Designing a minibinder against a YgiT-type zinc finger protein

The surface that the binder covers on the YgiT-type zinc finger protein from Sneathiella spans a helix, neighboring strands and a loop near the amino terminus. The helix presents a tryptophan among acidic residues and lysines, the strands offer nonpolar side chains and backbone hydrogen-bonding groups, and the loop exposes a proline and a leucine.

Target sequence: MACPLCGGDVERQIRTYAINYKHLQSYVDLPGLYCVNTDCGEGMVEEAAWDDVERIKAELKAEYLGVMTPEKIREVRTHLKLSQRRAGQIFGGGPNAFQKYENGKVTISQPMNNLLRLVAKYPELMVELQR

Starting minibinder, 94 residues: MEEKLREIAREVSEKSGLKIELKKRPFSYFINITLESESDEEMEAFREAFYELKARVKEAIKEDEELQGLYDIVLRLFLGDELLAATYINPAEV

The two are predicted to dock like this:
Amino acid sequence: MACPLCGGDVERQIRTYAINYKHLQSYVDLPGLYCVNTDCGEGMVEEAAWDDVERIKAELKAEYLGVMTPEKIREVRTHLKLSQRRAGQIFGGGPNAFQKYENGKVTISQPMNNLLRLVAKYPELMVELQR
Amino acid sequence: MEEKLREIAREVSEKSGLKIELKKRPFSYFINITLESESDEEMEAFREAFYELKARVKEAIKEDEELQGLYDIVLRLFLGDELLAATYINPAEV
Repeated sequence: MACPLCGGDVERQIRTYAINYKHLQSYVDLPGLYCVNTDCGEGMVEEAAWDDVERIKAELKAEYLGVMTPEKIREVRTHLKLSQRRAGQIFGGGPNAFQKYENGKVTISQPMNNLLRLVAKYPELMVELQR
Repeated sequence: MEEKLREIAREVSEKSGLKIELKKRPFSYFINITLESESDEEMEAFREAFYELKARVKEAIKEDEELQGLYDIVLRLFLGDELLAATYINPAEV
């Protein structure tokens, strides 16, 4: 397959991509077909790799705001043995809220973060939230 | 801002004759360029549009620091429905 920009050769490579959010930085490897012409250098990154970039951006945003990451929210919810829908009913936000928190589309608020941290540490408090 | 990117996409689409659409993602903007064929004429139009989009998007990022901290911009080339290429404009490298 030739590079659509310059017509030159392409090679399958993995290149490191720097992900920035405010003062925070992280890195992800992006596999793809990359043009080897030194005058071009453009990439044809695999679409699935971009999901990793989106996930890492969501993690950096949560870190910047000082709230739980999507993965941590999932861990807390599953430890409490709640479905995403049930968690939304108990903690608020509605039946789709935790799906959005856990896939990184919505970052939780500081009040929700504080509530989840408390019930993660003291699961017996769930009795009070279900009354 | 999103409106600026949509304006850039529209203007380059009109100039090139190619279908160019902006799609918003949670942490990125996709600018999709669609070709109907791999004719020499369409490929040349794509190359001209690609470099113009890249240059204008980079200038917009310099003028609007809000884009630098949150969104990556991805130029994507399609042949019909098939993704042929995707390249990234990293705001931190502008």

All structures and outcomes here are computed, so each verdict reflects a prediction about the interface and not a measurement. Each variant is made from the best design so far, called the incumbent, and replaces it only by ranking higher. All mutations are in the binder.

Problem: R47E reverses a charge in the binder's second helix. How does it compare with the starting design?

Solution: It ranks lower. Binder Arg47 hydrogen-bonds to the backbone of target Pro4 and Leu5 and rests against Leu5, whereas glutamate only grazes that leucine. Glutamate cannot donate hydrogen bonds to backbone carbonyls, which probably explains the drop.

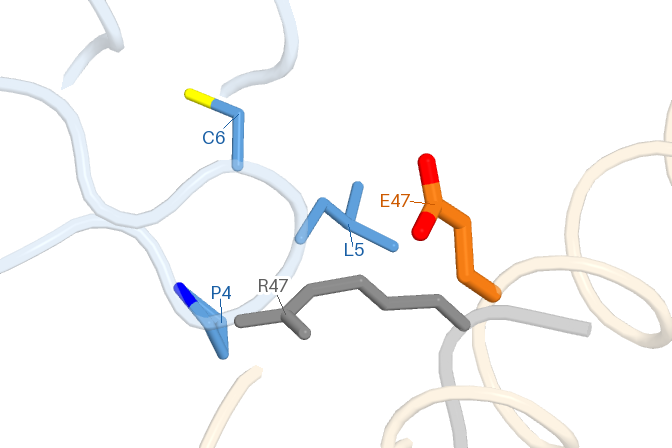
R47E beside target Pro4, Leu5 and Cys6, with the old side chain gray, the new one orange and target residues blue. In every panel, a dashed line is a polar contact in that particular model; some don't hold up in repeat predictions, and the text doesn't count them.

Problem: What follows when Y71R puts arginine in a binder loop?

Solution: The variant ranks lower. Binder Tyr71 only brushes target Lys57, and arginine finds no lasting partner. Next door, binder Leu70 loses its backbone hydrogen bond to that lysine, so the cost may come indirectly from a disturbed loop.

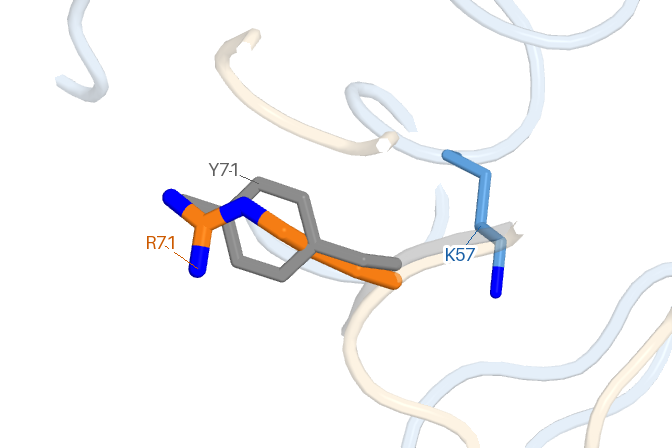
Y71R shown with target Lys57.

Problem: S28K places lysine in the binder's second strand. Where does this variant rank?

Solution: Far lower. Binder Ser28 lies against target Trp50 and hydrogen-bonds to it and to target Glu54, with its backbone also bonding to Glu54. With lysine, no reliable bound arrangement is predicted. The long side chain probably cannot fit where serine sits, despite the acidic neighbor.

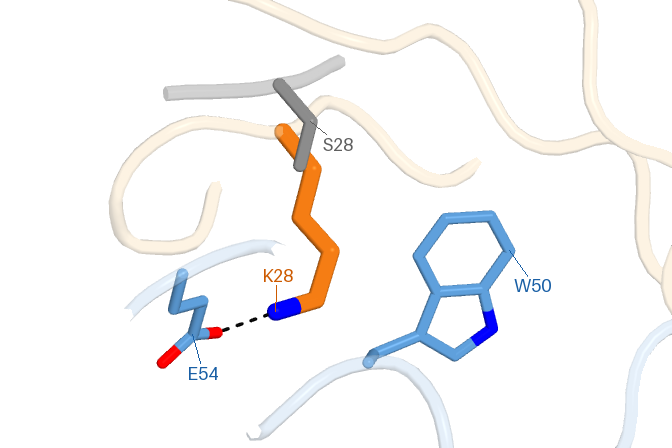
S28K shown with target Trp50 and Glu54.

Problem: How does F30W, a larger aromatic ring in the same strand, fare?

Solution: It ranks below the incumbent. Both rings rest on target Trp50, but binder Phe27 loses its backbone hydrogen bond to target Glu54. The extra bulk may shift the adjoining loop without earning a new partner.

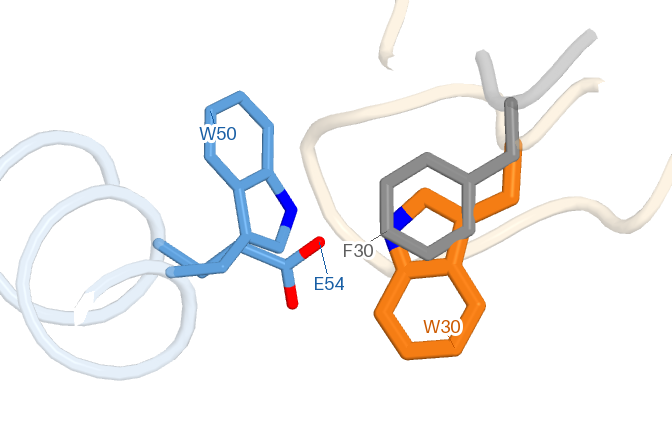
F30W beside target Trp50 and Glu54.

Problem: L70G removes a side chain from the binder's third helix. What is the effect?

Solution: The ranking is about the same, so leucine stays. Glycine gives up leucine's contact with target Tyr21 but keeps the backbone hydrogen bond to target Lys57. Binder Gly69 gains a backbone bond to target Lys22, perhaps offsetting losses that include binder Phe27's contacts with target Glu54.

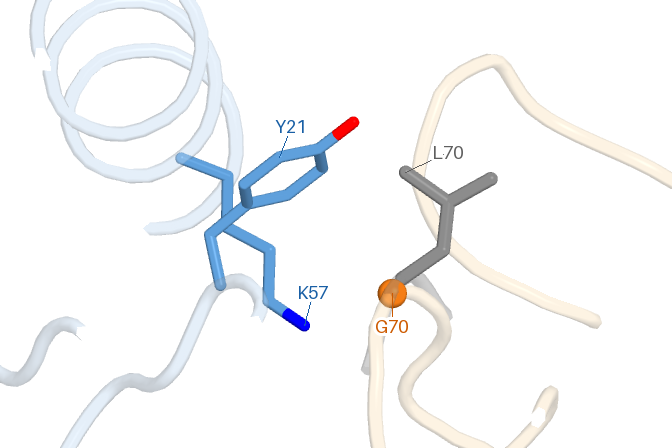
L70G shown with target Tyr21 and Lys57.

Problem: What does the charge reversal R25E do in the binder's first strand?

Solution: It lowers the ranking. Binder Arg25 forms a salt bridge with target Asp51, while glutamate merely skims target Glu54 and Lys105. A negative charge is likely a poor match for this acidic stretch of helix.

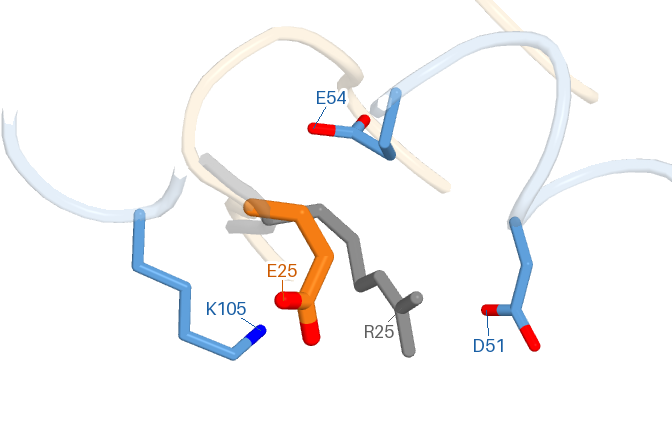
R25E near target Asp51, Glu54 and Lys105.

Problem: L84I moves a side-chain branch in the binder's fourth strand. How does it rank?

Solution: About level with the incumbent, which stays. Either side chain makes only glancing contact with target Met44, consistent with a peripheral position. Binder Ala86 loses its backbone bond to target Val45 without an evident cost.

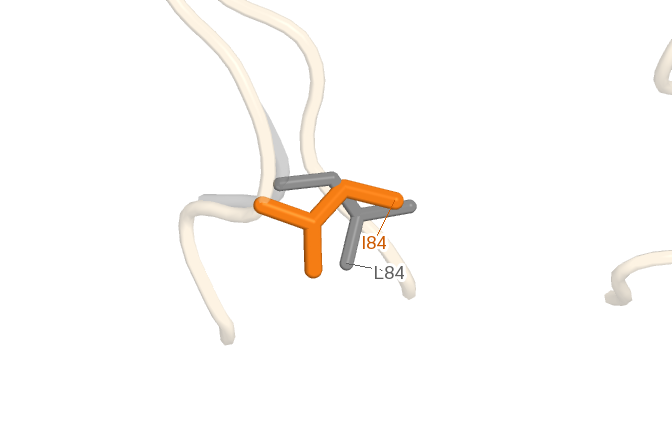
L84I, with no target residue close enough to be drawn.

Problem: What happens when L70S puts a small polar residue in the binder's third helix?

Solution: The variant ranks higher and becomes the incumbent. Where leucine leans on target Tyr21 and bonds through its backbone to target Lys57, serine only brushes these and target Lys22. Binder Gly69 gains a backbone bond to Lys22, and binder Tyr88 reaches target Ile19. The Lys22 bond also appears with L70G, so it is unlikely to be the whole explanation. Serine may allow it while avoiding the losses elsewhere that accompany glycine.

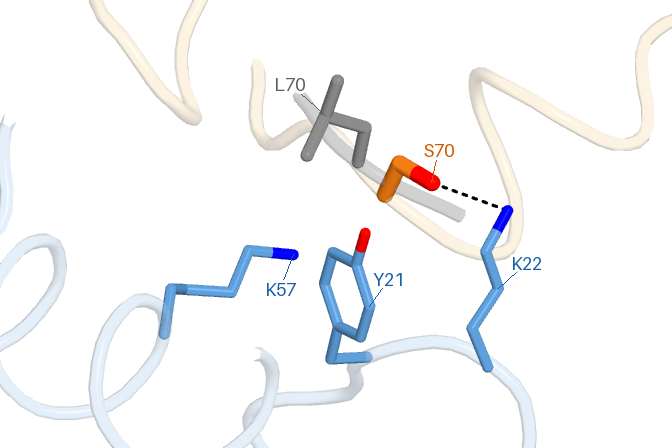
L70S beside target Tyr21, Lys22 and Lys57.

Problem: With L70S carried forward, T87E adds an acid to the binder's fourth strand. What is the outcome?

Solution: It ranks lower. In the incumbent, binder Thr87 hydrogen-bonds to the backbone of target Gly43. Glutamate loses that bond and sits near target Glu42, where the like charges probably repel. A new salt bridge from binder Glu66 to target Lys22 appears insufficient to compensate.

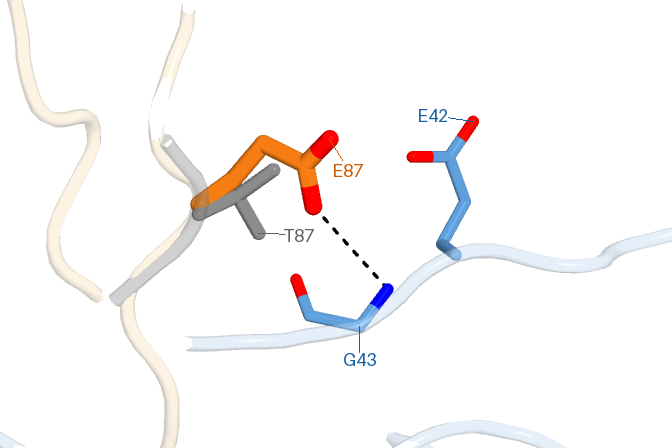
T87E shown with target Glu42 and Gly43.

Problem: F27G replaces a binder loop's phenylalanine with glycine. How does the design respond?

Solution: It ranks far lower. Binder Phe27 nestles among target Tyr21, Glu54, Lys57, Ala58 and Lys61, and its backbone bonds to Glu54. Glycine retains only a faint contact with Lys57, and binder Ser28 loses its bonds to Glu54 too. The ring seems to anchor this segment, since even charged side chains offer it nonpolar stems to rest against.

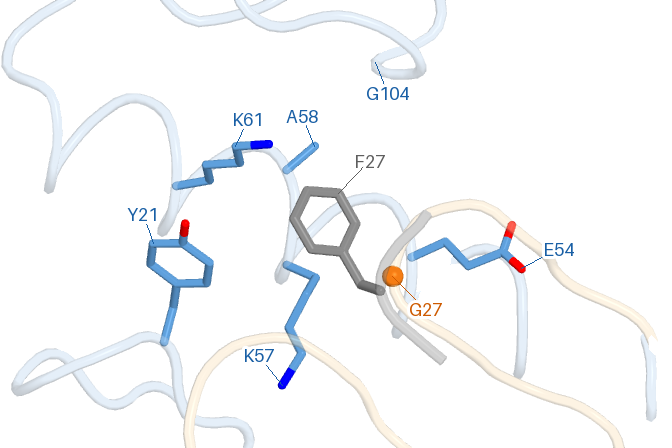
F27G amid target Tyr21, Glu54, Lys57, Ala58 and Lys61.

Problem: How does A92R, in the loop near the binder's carboxyl end, compare?

Solution: This variant ranks lower. Alanine lightly touches target Ala18 and Asn20, and arginine is equally marginal against target Tyr17 and Ala18, so local contacts do not explain the result. Elsewhere, binder Arg25 loses its salt bridge to target Asp51 and binder Ser28 loses hydrogen bonds, suggesting a shifted pose.

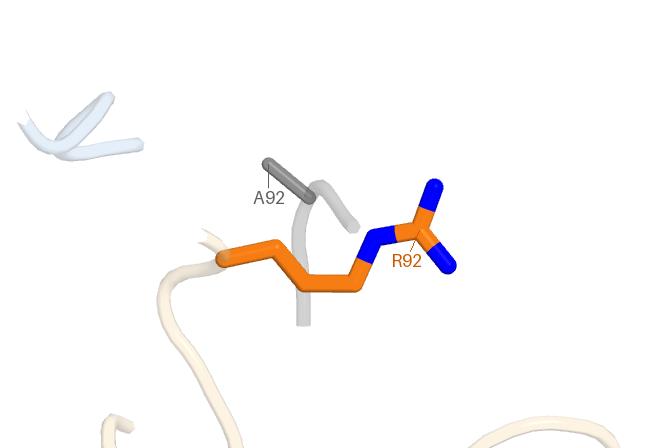
A92R with the old binder laid onto the new pose and no target residue close enough to be drawn.

Problem: A86E brings a longer, charged side chain to the binder's fourth strand. Where does it land?

Solution: Lower than the incumbent. Binder Ala86 pairs backbone to backbone with target Val45. Glutamate instead bonds to that backbone through its side chain and lies against target Met44, while binder Phe27 loses contact with target Glu54. The new interactions may come at the expense of the original alignment.

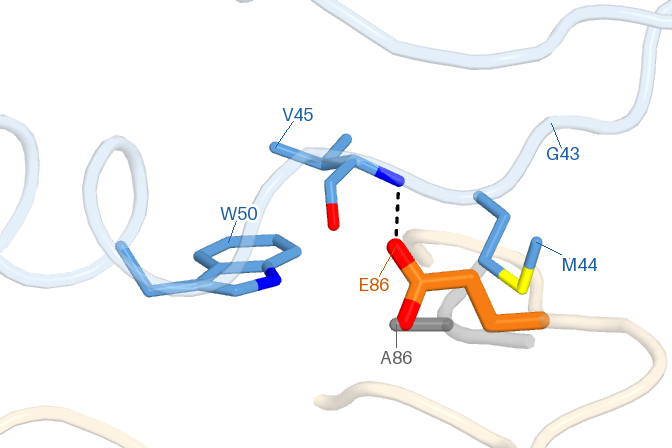
A86E near target Gly43, Met44, Val45 and Trp50.

Problem: What results from F27H, which gives the binder loop a smaller, polar ring?

Solution: The ranking falls. Histidine keeps the backbone bond to target Glu54, still rests on target Lys57 and Ala58, and adds a hydrogen bond to the backbone of target Gly104. It loses phenylalanine's packing against target Tyr21, Glu54 and Lys61, and that broader coverage seems to be worth more than the added bond.

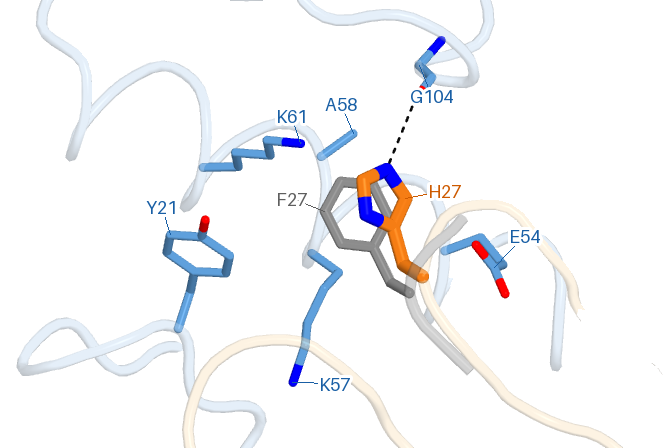
F27H amid target Tyr21, Glu54, Lys57, Ala58, Lys61 and Gly104.

Problem: F50H makes the same exchange in the binder's second helix. How does it fare?

Solution: It ranks higher, and F50H joins L70S in the incumbent. Binder Phe50 lies against target Leu5 and Glu42, while histidine keeps only Leu5. No new contact explains the gain, though a compact polar ring may suit this border between nonpolar and acidic surface.

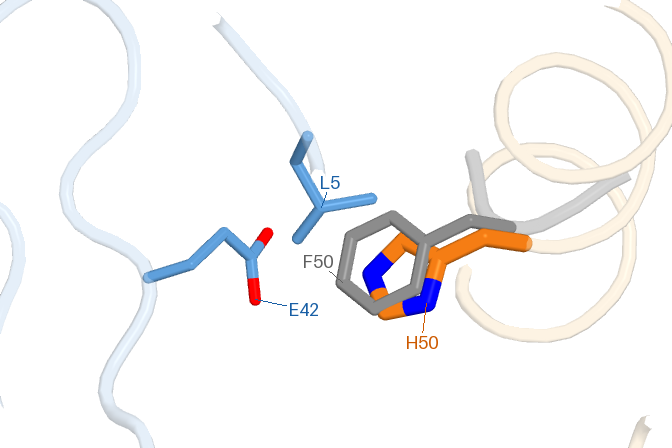
F50H beside target Leu5 and Glu42.

Problem: What is the effect of G69V, which adds a branched side chain to the binder's third helix?

Solution: The variant ranks higher, so G69V is carried forward too. Valine preserves glycine's backbone bond to target Lys22 and also packs against that lysine. Binder Arg76 gains packing with target Glu47, as does binder Tyr88 with target Val45. Covering more surface around an existing hydrogen bond plausibly helps.

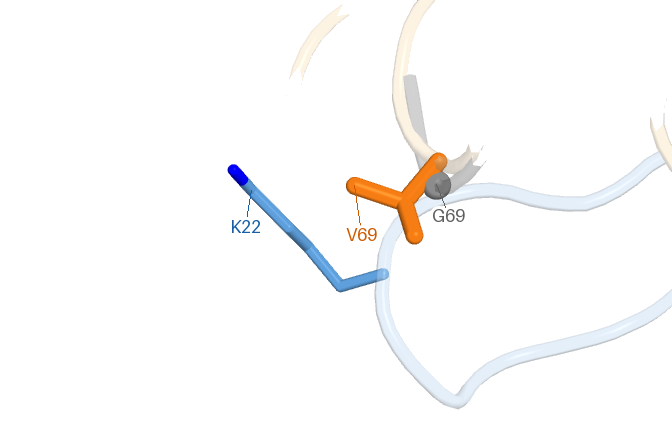
G69V shown with target Lys22.

Problem: V69Q makes that binder side chain longer and polar. How does it compare?

Solution: The ranking is essentially unchanged, and valine stays. Glutamine makes the same backbone bond and also rests against target Lys22. This suggests that having a side chain against the lysine matters more than its exact chemistry.

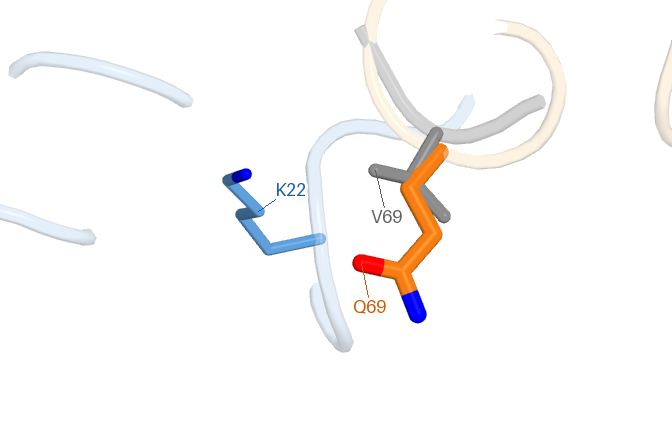
V69Q beside target Lys22.

Problem: F27N puts a small amide in the binder loop. What happens?

Solution: It ranks far lower. Of phenylalanine's contacts, asparagine keeps only target Lys57. Binder Ser28 also loses its hydrogen bond to target Trp50 and its backbone bond to target Glu54. Since histidine costs less than glycine or asparagine, the site appears to favor a ring, preferably a nonpolar one.

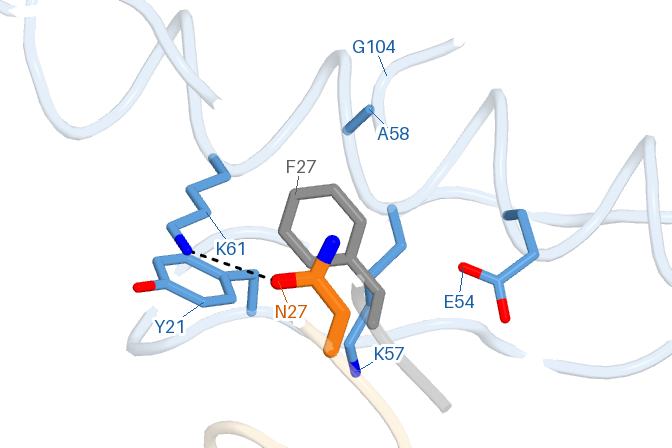
F27N amid target Tyr21, Glu54, Lys57, Ala58 and Lys61.

Problem: How does H50R, a long positive side chain in the binder's second helix, rank?

Solution: It comes out lower. Arginine contacts target Leu5 as histidine does, but forms no salt bridge with nearby target Glu42. Binder Phe27 and Ser28 lose their backbone bonds to target Glu54, although binder Arg25 gains a salt bridge to it. The longer side chain may alter how the binder sits.

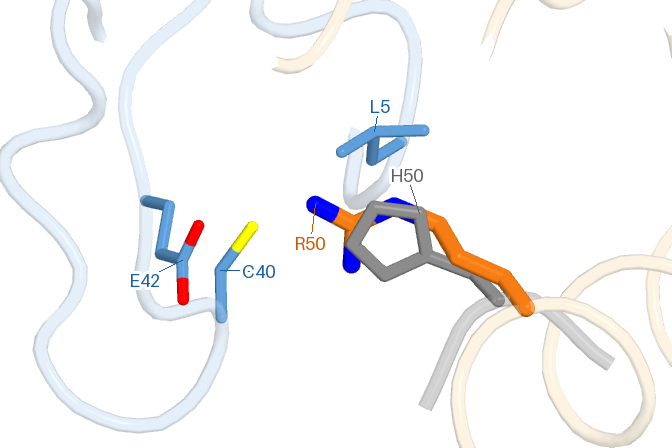
H50R near target Leu5, Cys40 and Glu42.

Problem: S70N exchanges a hydroxyl for an amide in the binder's third helix. What is the outcome?

Solution: The variant ranks lower. Asparagine keeps the backbone bond to target Lys57 that serine makes in this incumbent, and adds contact with target Tyr21 and Lys22. However, binder Glu66 loses the salt bridge it now has with Lys22. As with leucine, more contact here does not mean a higher rank, perhaps because bulk interferes with neighboring interactions.

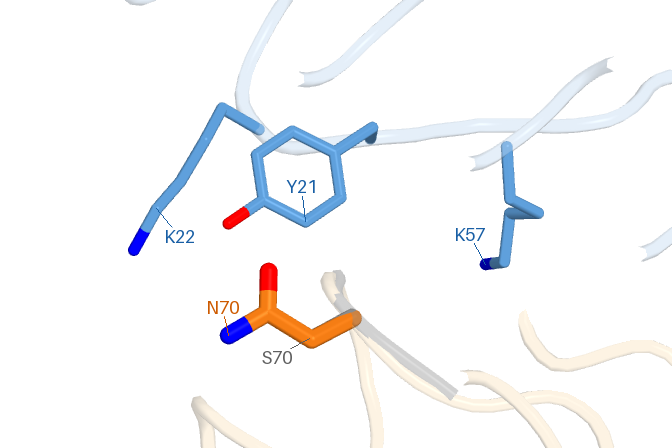
S70N beside target Tyr21, Lys22 and Lys57.

The best design overall is F50H+G69V+L70S, which ranks far higher than the start and has a confidently predicted interface.

Final sequence: MEEKLREIAREVSEKSGLKIELKKRPFSYFINITLESESDEEMEAFREAHYELKARVKEAIKEDEELQVSYDIVLRLFLGDELLAATYINPAEV

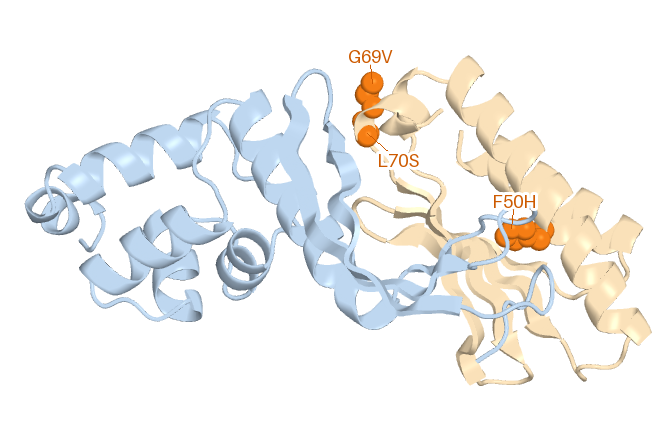
The whole final complex, with the target pale blue, the binder pale orange and side chains that differ from the start as orange spheres.

Against the target's helix, the predictions favor a nonpolar aromatic ring at binder position 27 and a small hydrogen-bonding serine at 28, the sites where mutations cost most. They also favor binder Arg25 opposite target Asp51, and phenylalanine over tryptophan at binder position 30 against target Trp50. At the target's Pro4 and Leu5 loop, they favor a hydrogen-bond donor, arginine, at binder position 47 and a compact histidine at 50. Along the target's strands, binder Ala86 is preferred to glutamate, and binder Tyr88 covers a broad nonpolar patch, though no variant tests it. Near target Lys22, the preference is for a side chain that can lie against the lysine at binder position 69, valine or glutamine, and a small polar serine at 70.

The predictions argue against glutamate at binder positions 25, 47, 86 and 87, lysine at 28, arginine at 50, 71 and 92, and smaller or more polar replacements for binder Phe27. They tend to favor an added contact only when the existing hydrogen bonds and salt bridges survive it.